A tyrosine in a short loop between two helices is the landmark of this site, with a helical face of leucines and phenylalanine on one side and charged residues on the other. The target is a Bacteroidota protein containing a co-chaperone DjlA N-terminal domain, and the binder is a nanobody.

Target sequence: MLTSRPFWDGIGGLAYAFAKADQNISPEEMRAFAEKIEKSFRHIPTNFPGRAEAILQLFYTLDYPPEKAYAEALQNLSTVKEEVRNYRFDILDVFRTVIGADGLLHPKEEEFLRRLDADLARISE

Starting nanobody: QVQLQESGGGLVQAGGSLRLSCAASGSDVSFSAMGWYRQAPGKQREFVAISKNEYTSYAGSVKGRFTISRDNAKNTVYLQMNSLEPEDTAVYYCNVFGYYSDYWGQGTQVTVSA

Computed backbone of the complex, before any changes:
Amino acid sequence: MLTSRPFWDGIGGLAYAFAKADQNISPEEMRAFAEKIEKSFRHIPTNFPGRAEAILQLFYTLDYPPEKAYAEALQNLSTVKEEVRNYRFDILDVFRTVIGADGLLHPKEEEFLRRLDADLARISE
Amino acid sequence: QVQLQESGGGLVQAGGSLRLSCAASGSDVSFSAMGWYRQAPGKQREFVAISKNEYTSYAGSVKGRFTISRDNAKNTVYLQMNSLEPEDTAVYYCNVFGYYSDYWGQGTQVTVSA
Repeated sequence: MLTSRPFWDGIGGLAYAFAKADQNISPEEMRAFAEKIEKSFRHIPTNFPGRAEAILQLFYTLDYPPEKAYAEALQNLSTVKEEVRNYRFDILDVFRTVIGADGLLHPKEEEFLRRLDADLARISE
Repeated sequence: QVQLQESGGGLVQAGGSLRLSCAASGSDVSFSAMGWYRQAPGKQREFVAISKNEYTSYAGSVKGRFTISRDNAKNTVYLQMNSLEPEDTAVYYCNVFGYYSDYWGQGTQVTVSA
């Protein structure tokens, strides 16, 4: 299933919300994180390559509030429910993999993944 | 499709002020990220300022001197440029981070004389 622009705007916003929650992240670290997110989603068909990375960097440039970015990401994803339904597992797996890259999940990372799982399930109903 | 038209450029002495305008037509851009970039002769286009909703960000070289603002009723973004320096001489471009693609204006020349 080919994915649309609101799907990737959503992914970018979710990634940003994670990276900026409770952390000071350097521009170099944010760029590396954005590239890793983009690479990790390459298996999903899209007309909008690079969009999630661009949205993540846009929000970083704005110093956007992470909770507002998360809420807006869910709004975007809610406009493309069939795409979310089709790729919910892929989204969760990519975030779990990217967040737990050192093999260890901290309590805040587990909480983010639990919240995301619940929110994507609600959109997918 | 969005069309962008910049205006307000000109020649000004160092220490002076200018206000740039960018009028959008063809679509409502009220909720889009809109910004200003500039390109001096022989240089790459560089970021100046960006706005989305009530949130703004500035390049370090213009922070405290330039202010981005919006008038959504007029579908227009502004750049108030104060304390201008010769190094601010460039063509200034408006940009919209649009739904289907990024949109750019044709640019407006700002020249700051010593």

Every structure and outcome here is computed, and no affinity has been measured. Numbering runs sequentially along each chain, without an antibody scheme.

The landmark is target Y64. In the starting model, the binder's CDR2 gathers around it and its neighbors L62 and P65, while CDR3 reaches target L58 and R5. Each trial makes replacements in the binder and is compared with the baseline, the best design so far.

In trial 1, F97→G is predicted to be unfavorable for binding. The CDR3 phenylalanine rests against target L58, and with glycine there is no reliable model of the complex. Losing a nonpolar side chain from a nonpolar surface is the likely cost, so F97 stays.

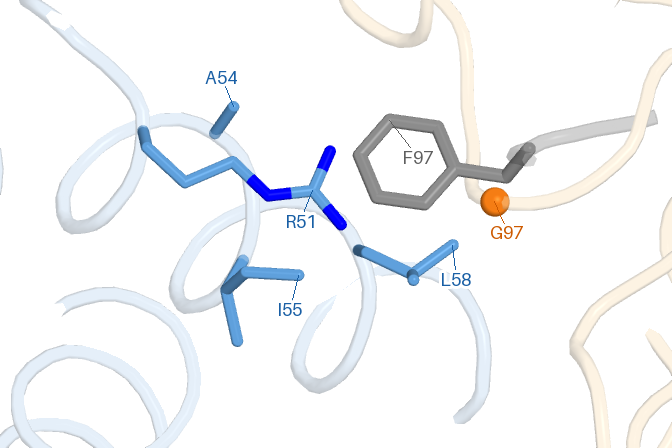
F97→G near target I55 and L58, with the old side chain in gray, the new residue in orange and the target in blue. Each close-up shows one of several predicted models, with close polar atoms joined by dashes; the discussion ignores those that don't recur across predictions.

Upon F97→L, Y99→G and Y100→S in trial 2, the complex is predicted to form more readily. Binder L97 keeps the contact with target L58 and adds I55, suggesting that leucine suits this aliphatic surface. Position 99 gives up a backbone hydrogen bond to target R5, and position 100 loses a glancing contact with it. The credit cannot be divided among these CDR3 replacements, and all three enter the baseline.

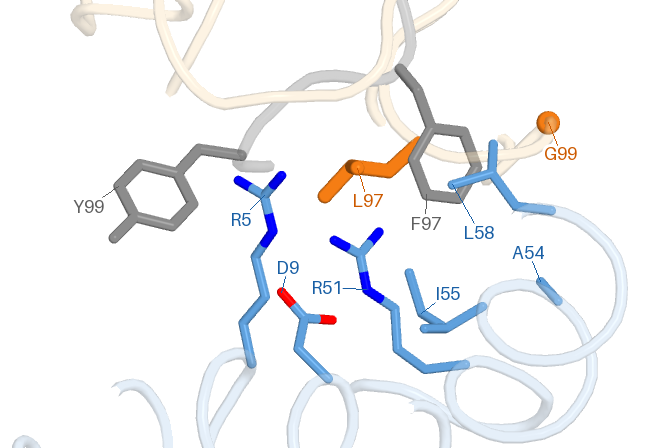
F97→L and Y99→G, with target R5, R51, I55 and L58.

In trial 3, variant I50→K behaves in the prediction as a severely compromised binder. The CDR2 isoleucine lies against target L58 and L62, whereas the lysine variant has no dependable pose. A charge is probably costly to bury against leucines, and I50 is retained.

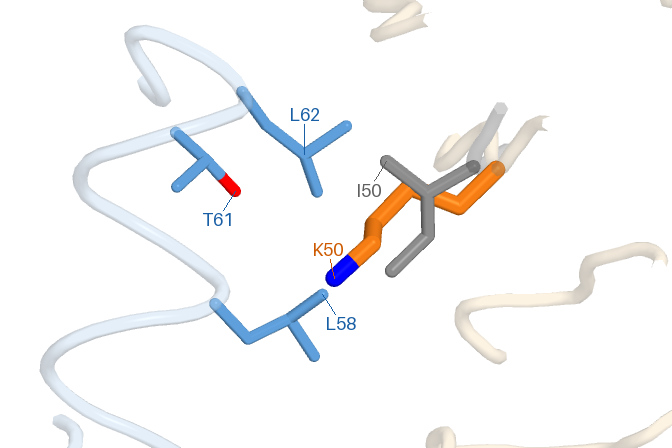
I50→K beside target L58, T61 and L62.

If the binder is given S32→N, Y55→I and Y103→F, as in trial 4, it is expected to bind much worse. Binder S32 has no lasting contact and Y103 only grazes target R5, but Y55 lies against target Y64 and P65. Its ring is the most obvious loss, although the variant cannot be placed with confidence and no replacement is isolated. None is kept.

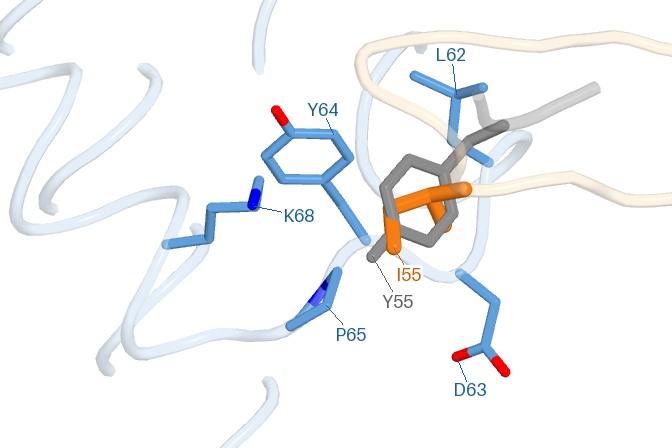
Y55→I beside target Y64, P65 and K68.

For this binder, the trial 5 combination of Y55→L, L97→K and S100→D greatly hinders predicted binding, and no convincing complex emerges. It removes the ring from target Y64 and P65 and puts a charge where leucine meets target I55 and L58. Either could be responsible, while binder S100 has no steady contact to lose. The baseline stands.

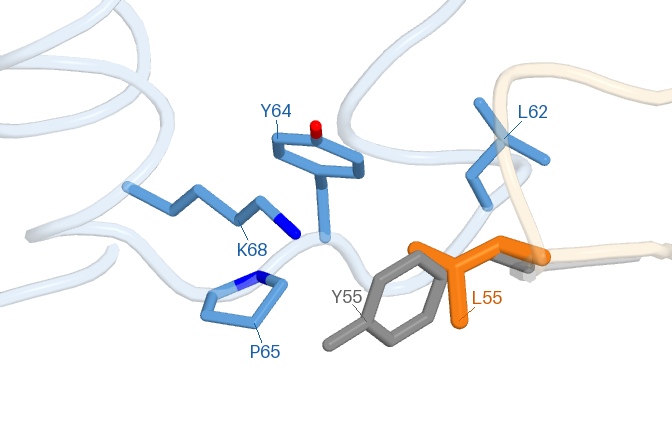
Y55→L, overlaid on the baseline pose, near target L62, Y64 and P65.

Trial 6 makes K52→Y in CDR2, which greatly strengthens predicted binding. The lysine lies along target F59, L62 and Y64 and forms a salt bridge with E72. Tyrosine gives up that bridge, keeps the packing and extends it to L58. A broad ring apparently serves this hydrophobic patch better than a flexible, charged chain.

The rest of the interface adjusts as well. Binder Y55 and S57 gain contact with target L62, and binder L97 with target A54. Binder I50 loses L62, and binder N53 loses its hydrogen bond to Y64. Y52 joins the baseline.

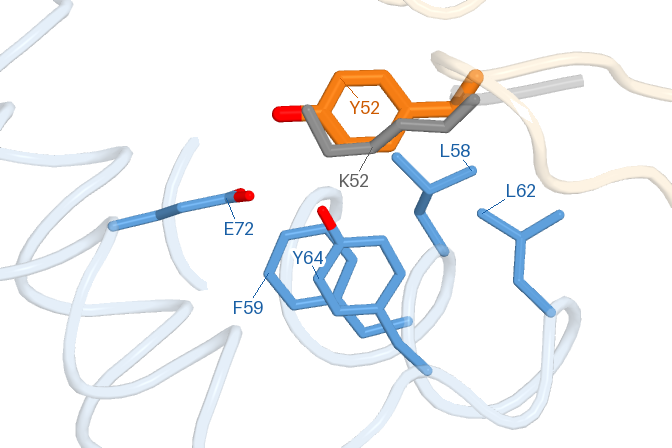
K52→Y among target L58, F59, L62, Y64 and E72.

In trial 7, I50→V, N53→M and G99→W together are predicted to be highly unfavorable, leaving no trustworthy pose. Valine shortens the side chain touching target L58, and methionine replaces a residue that only skims Y64 and E72. Binder G99 now lies close to target P49, G50, R51 and A54, where tryptophan may not fit. The causes cannot be separated, and the set is discarded.

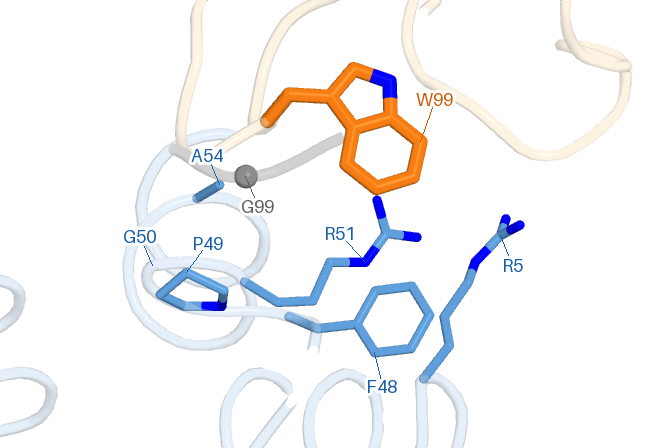
G99→W near target P49, G50, R51 and A54.

Upon Y52→K, S100→D and S101→D in trial 8, the complex is predicted to form less readily. Lysine regains the salt bridge with target E72 but no longer reaches L58. In the baseline, binder S100 packs against target P49 and hydrogen-bonds to its backbone; D100 merely brushes R5, as does the previously free position 101.

Binder L97 also loses target A54 and a backbone hydrogen bond to R51. A new salt bridge from binder D102 to R51 and restored contacts at binder I50 and N53 apparently do not compensate. The baseline is unchanged.

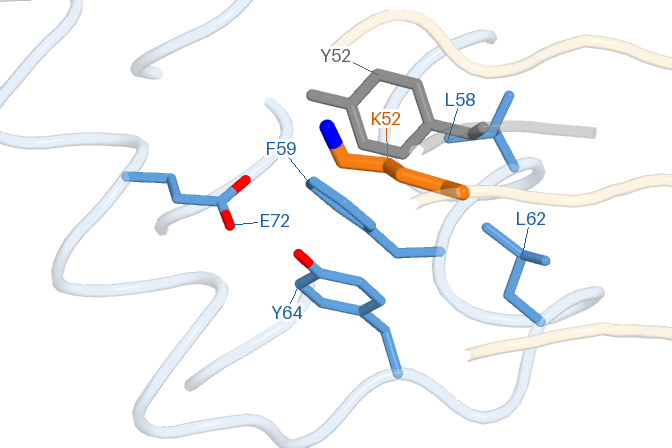
Y52→K with target L58, F59, Y64 and E72.

In trial 9, the variant carrying Y52→L, G99→R and S101→G is modelled as a much poorer binder, with no settled pose. Leucine is nonpolar but may cover less of target L58, F59, L62 and Y64 than the ring does. Arginine brings bulk and positive charge near target R51, an equally plausible cause, while binder S101 has no regular partner. Nothing is carried forward.

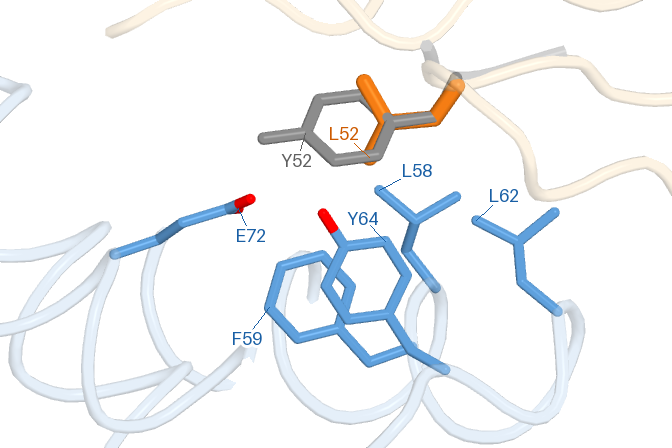
Y52→L, overlaid on the baseline pose, among target L58, F59, L62 and Y64.

If the binder receives Y52→M, T56→I and G98→H in trial 10, it is expected to bind far worse. The ring at 52 is again removed, and histidine adds bulk where the binder's backbone hydrogen-bonds to target R51. Binder T56 has only a marginal contact with target L62. Without a credible model of the complex the blame remains shared, and the baseline holds.

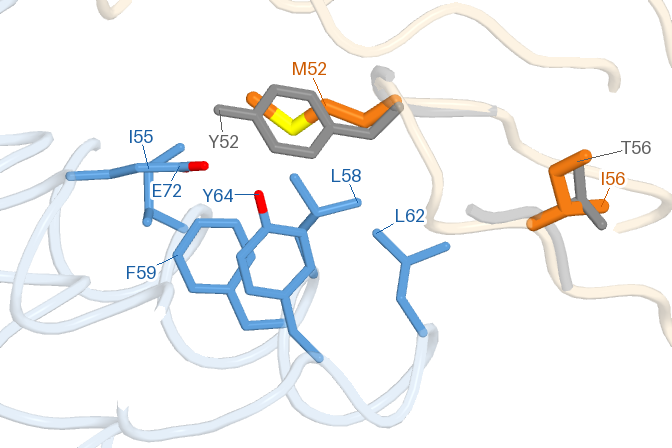
Y52→M and T56→I, overlaid on the baseline pose, with target F59, L62 and Y64.

For this binder, G98→A alone, in trial 11, sharply hinders predicted binding. Glycine's backbone hydrogen-bonds to target R51, and the alanine variant yields no reliable pose. Alanine can make the same backbone bond, so the contact itself does not explain the result. The baseline keeps G98.

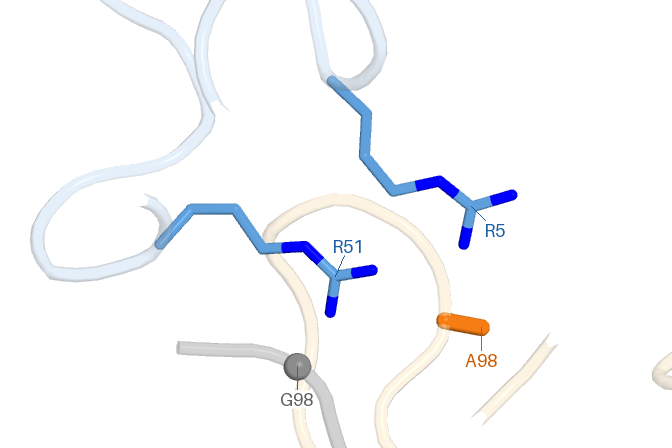
G98→A, overlaid on the baseline pose, near target R5 and R51.

Trial 12 makes F31→N in CDR1, which leaves predicted binding about as it is. Phenylalanine has no persistent contact, and asparagine only grazes target R5. The position seems peripheral to the interface, and F31 remains.

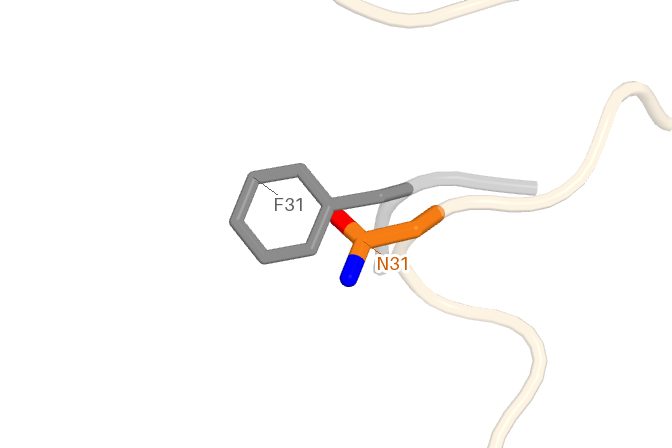
F31→N, with no target residue close enough to be drawn.

In trial 13, the set Y55→H, S57→T and G99→L is predicted to be very unfavorable, and the variant cannot be positioned reliably. Histidine offers a smaller, more polar ring to target L62, Y64 and P65. Threonine adds a methyl group where binder S57 fits against target T61 and L62 and hydrogen-bonds to the T61 backbone. Leucine adds bulk near target P49. Any of these could matter, and none is adopted.

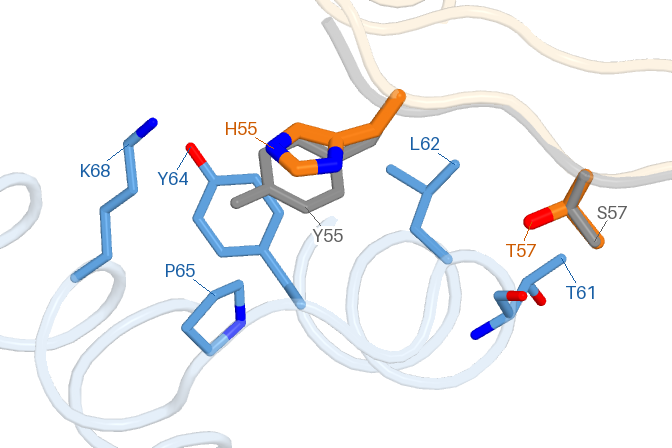
Y55→H and S57→T, overlaid on the baseline pose, with target T61, L62, Y64 and P65.

Upon Y55→L, G98→V and S100→K in trial 14, the complex is predicted to form much less readily, with no convincing pose. Each replacement alters a contacting residue: binder Y55 at target L62, Y64 and P65, G98 at R51, and S100 at P49. Their separate effects are unknown, and the baseline stays.

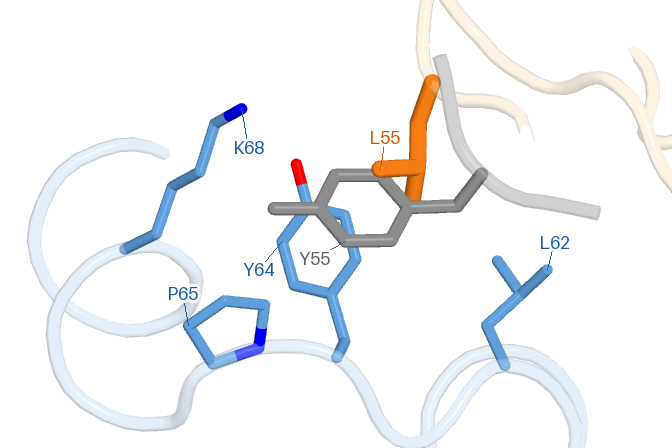
Y55→L beside target L62, Y64, P65 and K68.

In trial 15, variant G99→P behaves in the prediction as a badly compromised binder and has no dependable pose. Glycine makes only light contact with target P49, G50, R51 and A54, but its neighbors in CDR3 hydrogen-bond to the target. Proline adds bulk and restricts the backbone, which may disturb that arrangement. It is rejected.

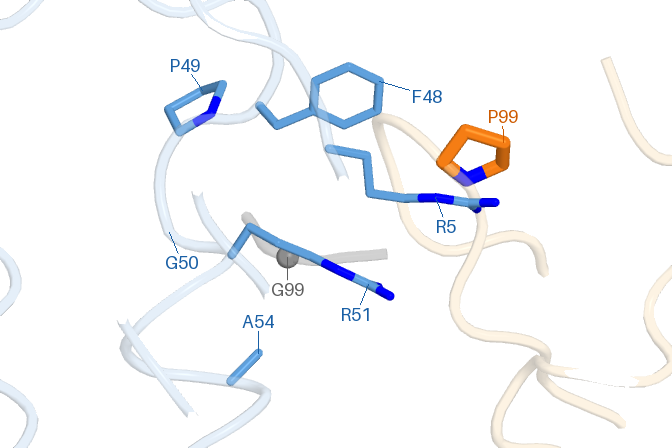
G99→P, overlaid on the baseline pose, near target P49, G50, R51 and A54.

If the binder is given G99→A, as in trial 16, it is expected to bind much worse. A single methyl group facing the target's P49 loop is enough to leave the pose uncertain. This suggests that the position needs either the close approach or the backbone freedom that glycine allows. G99 is retained.

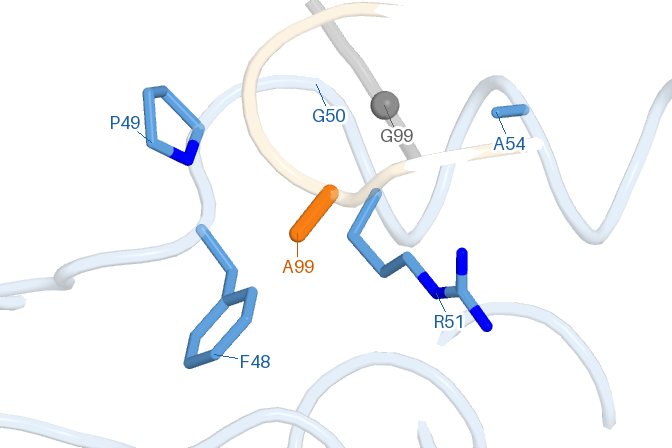
G99→A beside target F48, P49, G50 and R51.

For this binder, Y52→K, G99→P and S100→Y in trial 17 greatly hinder predicted binding. The pose shifts, and neither P99 nor Y100 holds a contact with the target. Lysine again trades target L58 for the E72 salt bridge. Binder Y55 loses target L62, and binder L97 loses R51 and A54. Regained contacts at binder F47, I50 and N53 seem unable to offset the weaker hold of CDR3, and the baseline is kept.

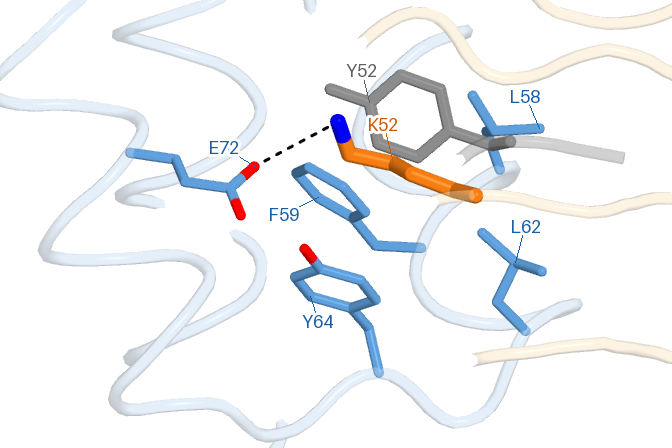
Y52→K among target L58, F59, L62, Y64 and E72.

Trial 18 makes Y55→A and T56→A in CDR2 and L97→I in CDR3, which greatly weakens predicted binding. No secure pose is found. Alanine removes the ring from target L62, Y64 and P65, and position 56 has little contact to lose. Isoleucine branches nearer the backbone at a residue that packs against target A54 and L58 and hydrogen-bonds to R51. Either the lost ring or the altered shape could be at fault, and the set is dropped.

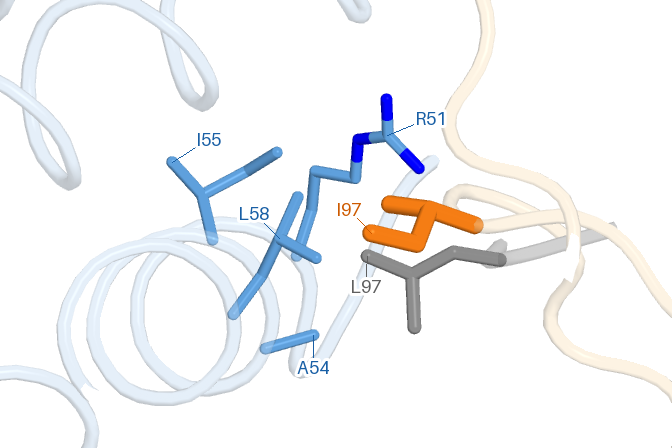
L97→I, overlaid on the baseline pose, near target R51, A54 and L58.

In trial 19, S32→D, G98→A and S101→D together are predicted to be favorable for binding. In CDR1, a serine without steady contacts becomes an aspartate that forms a salt bridge with target R5. Binder A98 keeps the backbone hydrogen bond to target R51, D101 has no lasting contact, and framework F47 packs against target T61. The salt bridge is a plausible source of the gain, but is not isolated. Since G98→A alone fares so poorly in trial 11, its effect evidently depends on the replacements that accompany it. All three are carried forward.

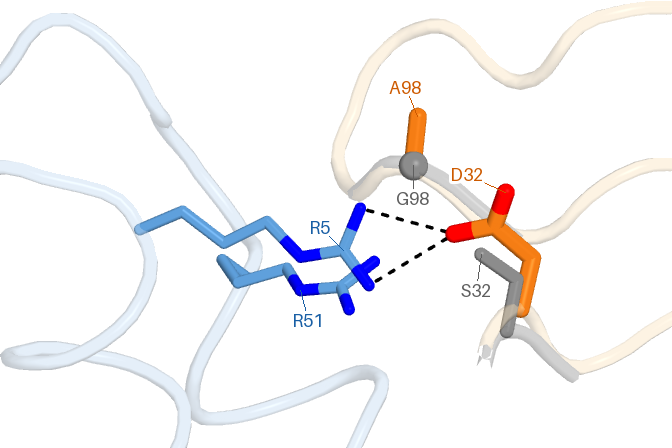
G98→A and S32→D with target R5 and R51.

This design is the best overall. It has a confidently modelled interface and is predicted to bind far better than the start, carrying S32→D, K52→Y, F97→L, G98→A, Y99→G, Y100→S and S101→D.

Final nanobody: QVQLQESGGGLVQAGGSLRLSCAASGSDVSFDAMGWYRQAPGKQREFVAISYNEYTSYAGSVKGRFTISRDNAKNTVYLQMNSLEPEDTAVYYCNVLAGSDDYWGQGTQVTVSA

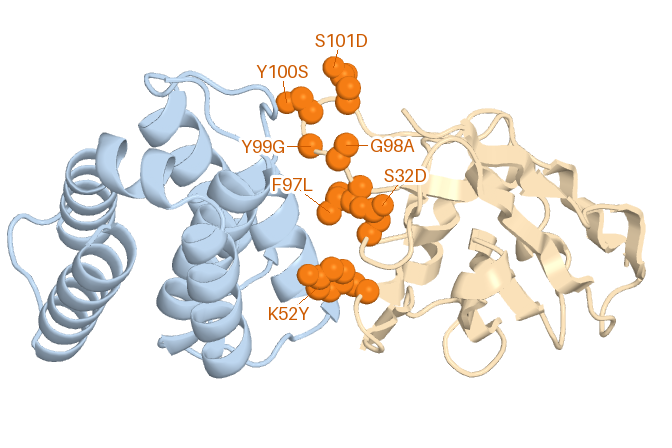
The final complex, with the target in pale blue, the binder in pale orange and side chains that differ from the start as orange spheres.

For this target, the predictions favor nonpolar coverage of L58, F59, L62 and Y64. The clearest preference is for tyrosine at binder position 52, even at the price of a salt bridge to target E72. Binder I50 and L97 supply aliphatic packing on target L58, and a small polar S57 meets the backbone of target T61. Tyrosine at binder 55 also appears valuable against target Y64 and P65, although it is never replaced alone.

At target P49 and R51, the predictions favor a compact CDR3 that bonds largely through its backbone, with glycine at 99 and serine at 100. Aspartate at binder 32 suits target R5, and alanine at 98 is supported only alongside D32 and D101. The changes to avoid are a buried charge at binder 50, removal of the side chain at 97, loss of the ring at 52 and even a small side chain in place of G99.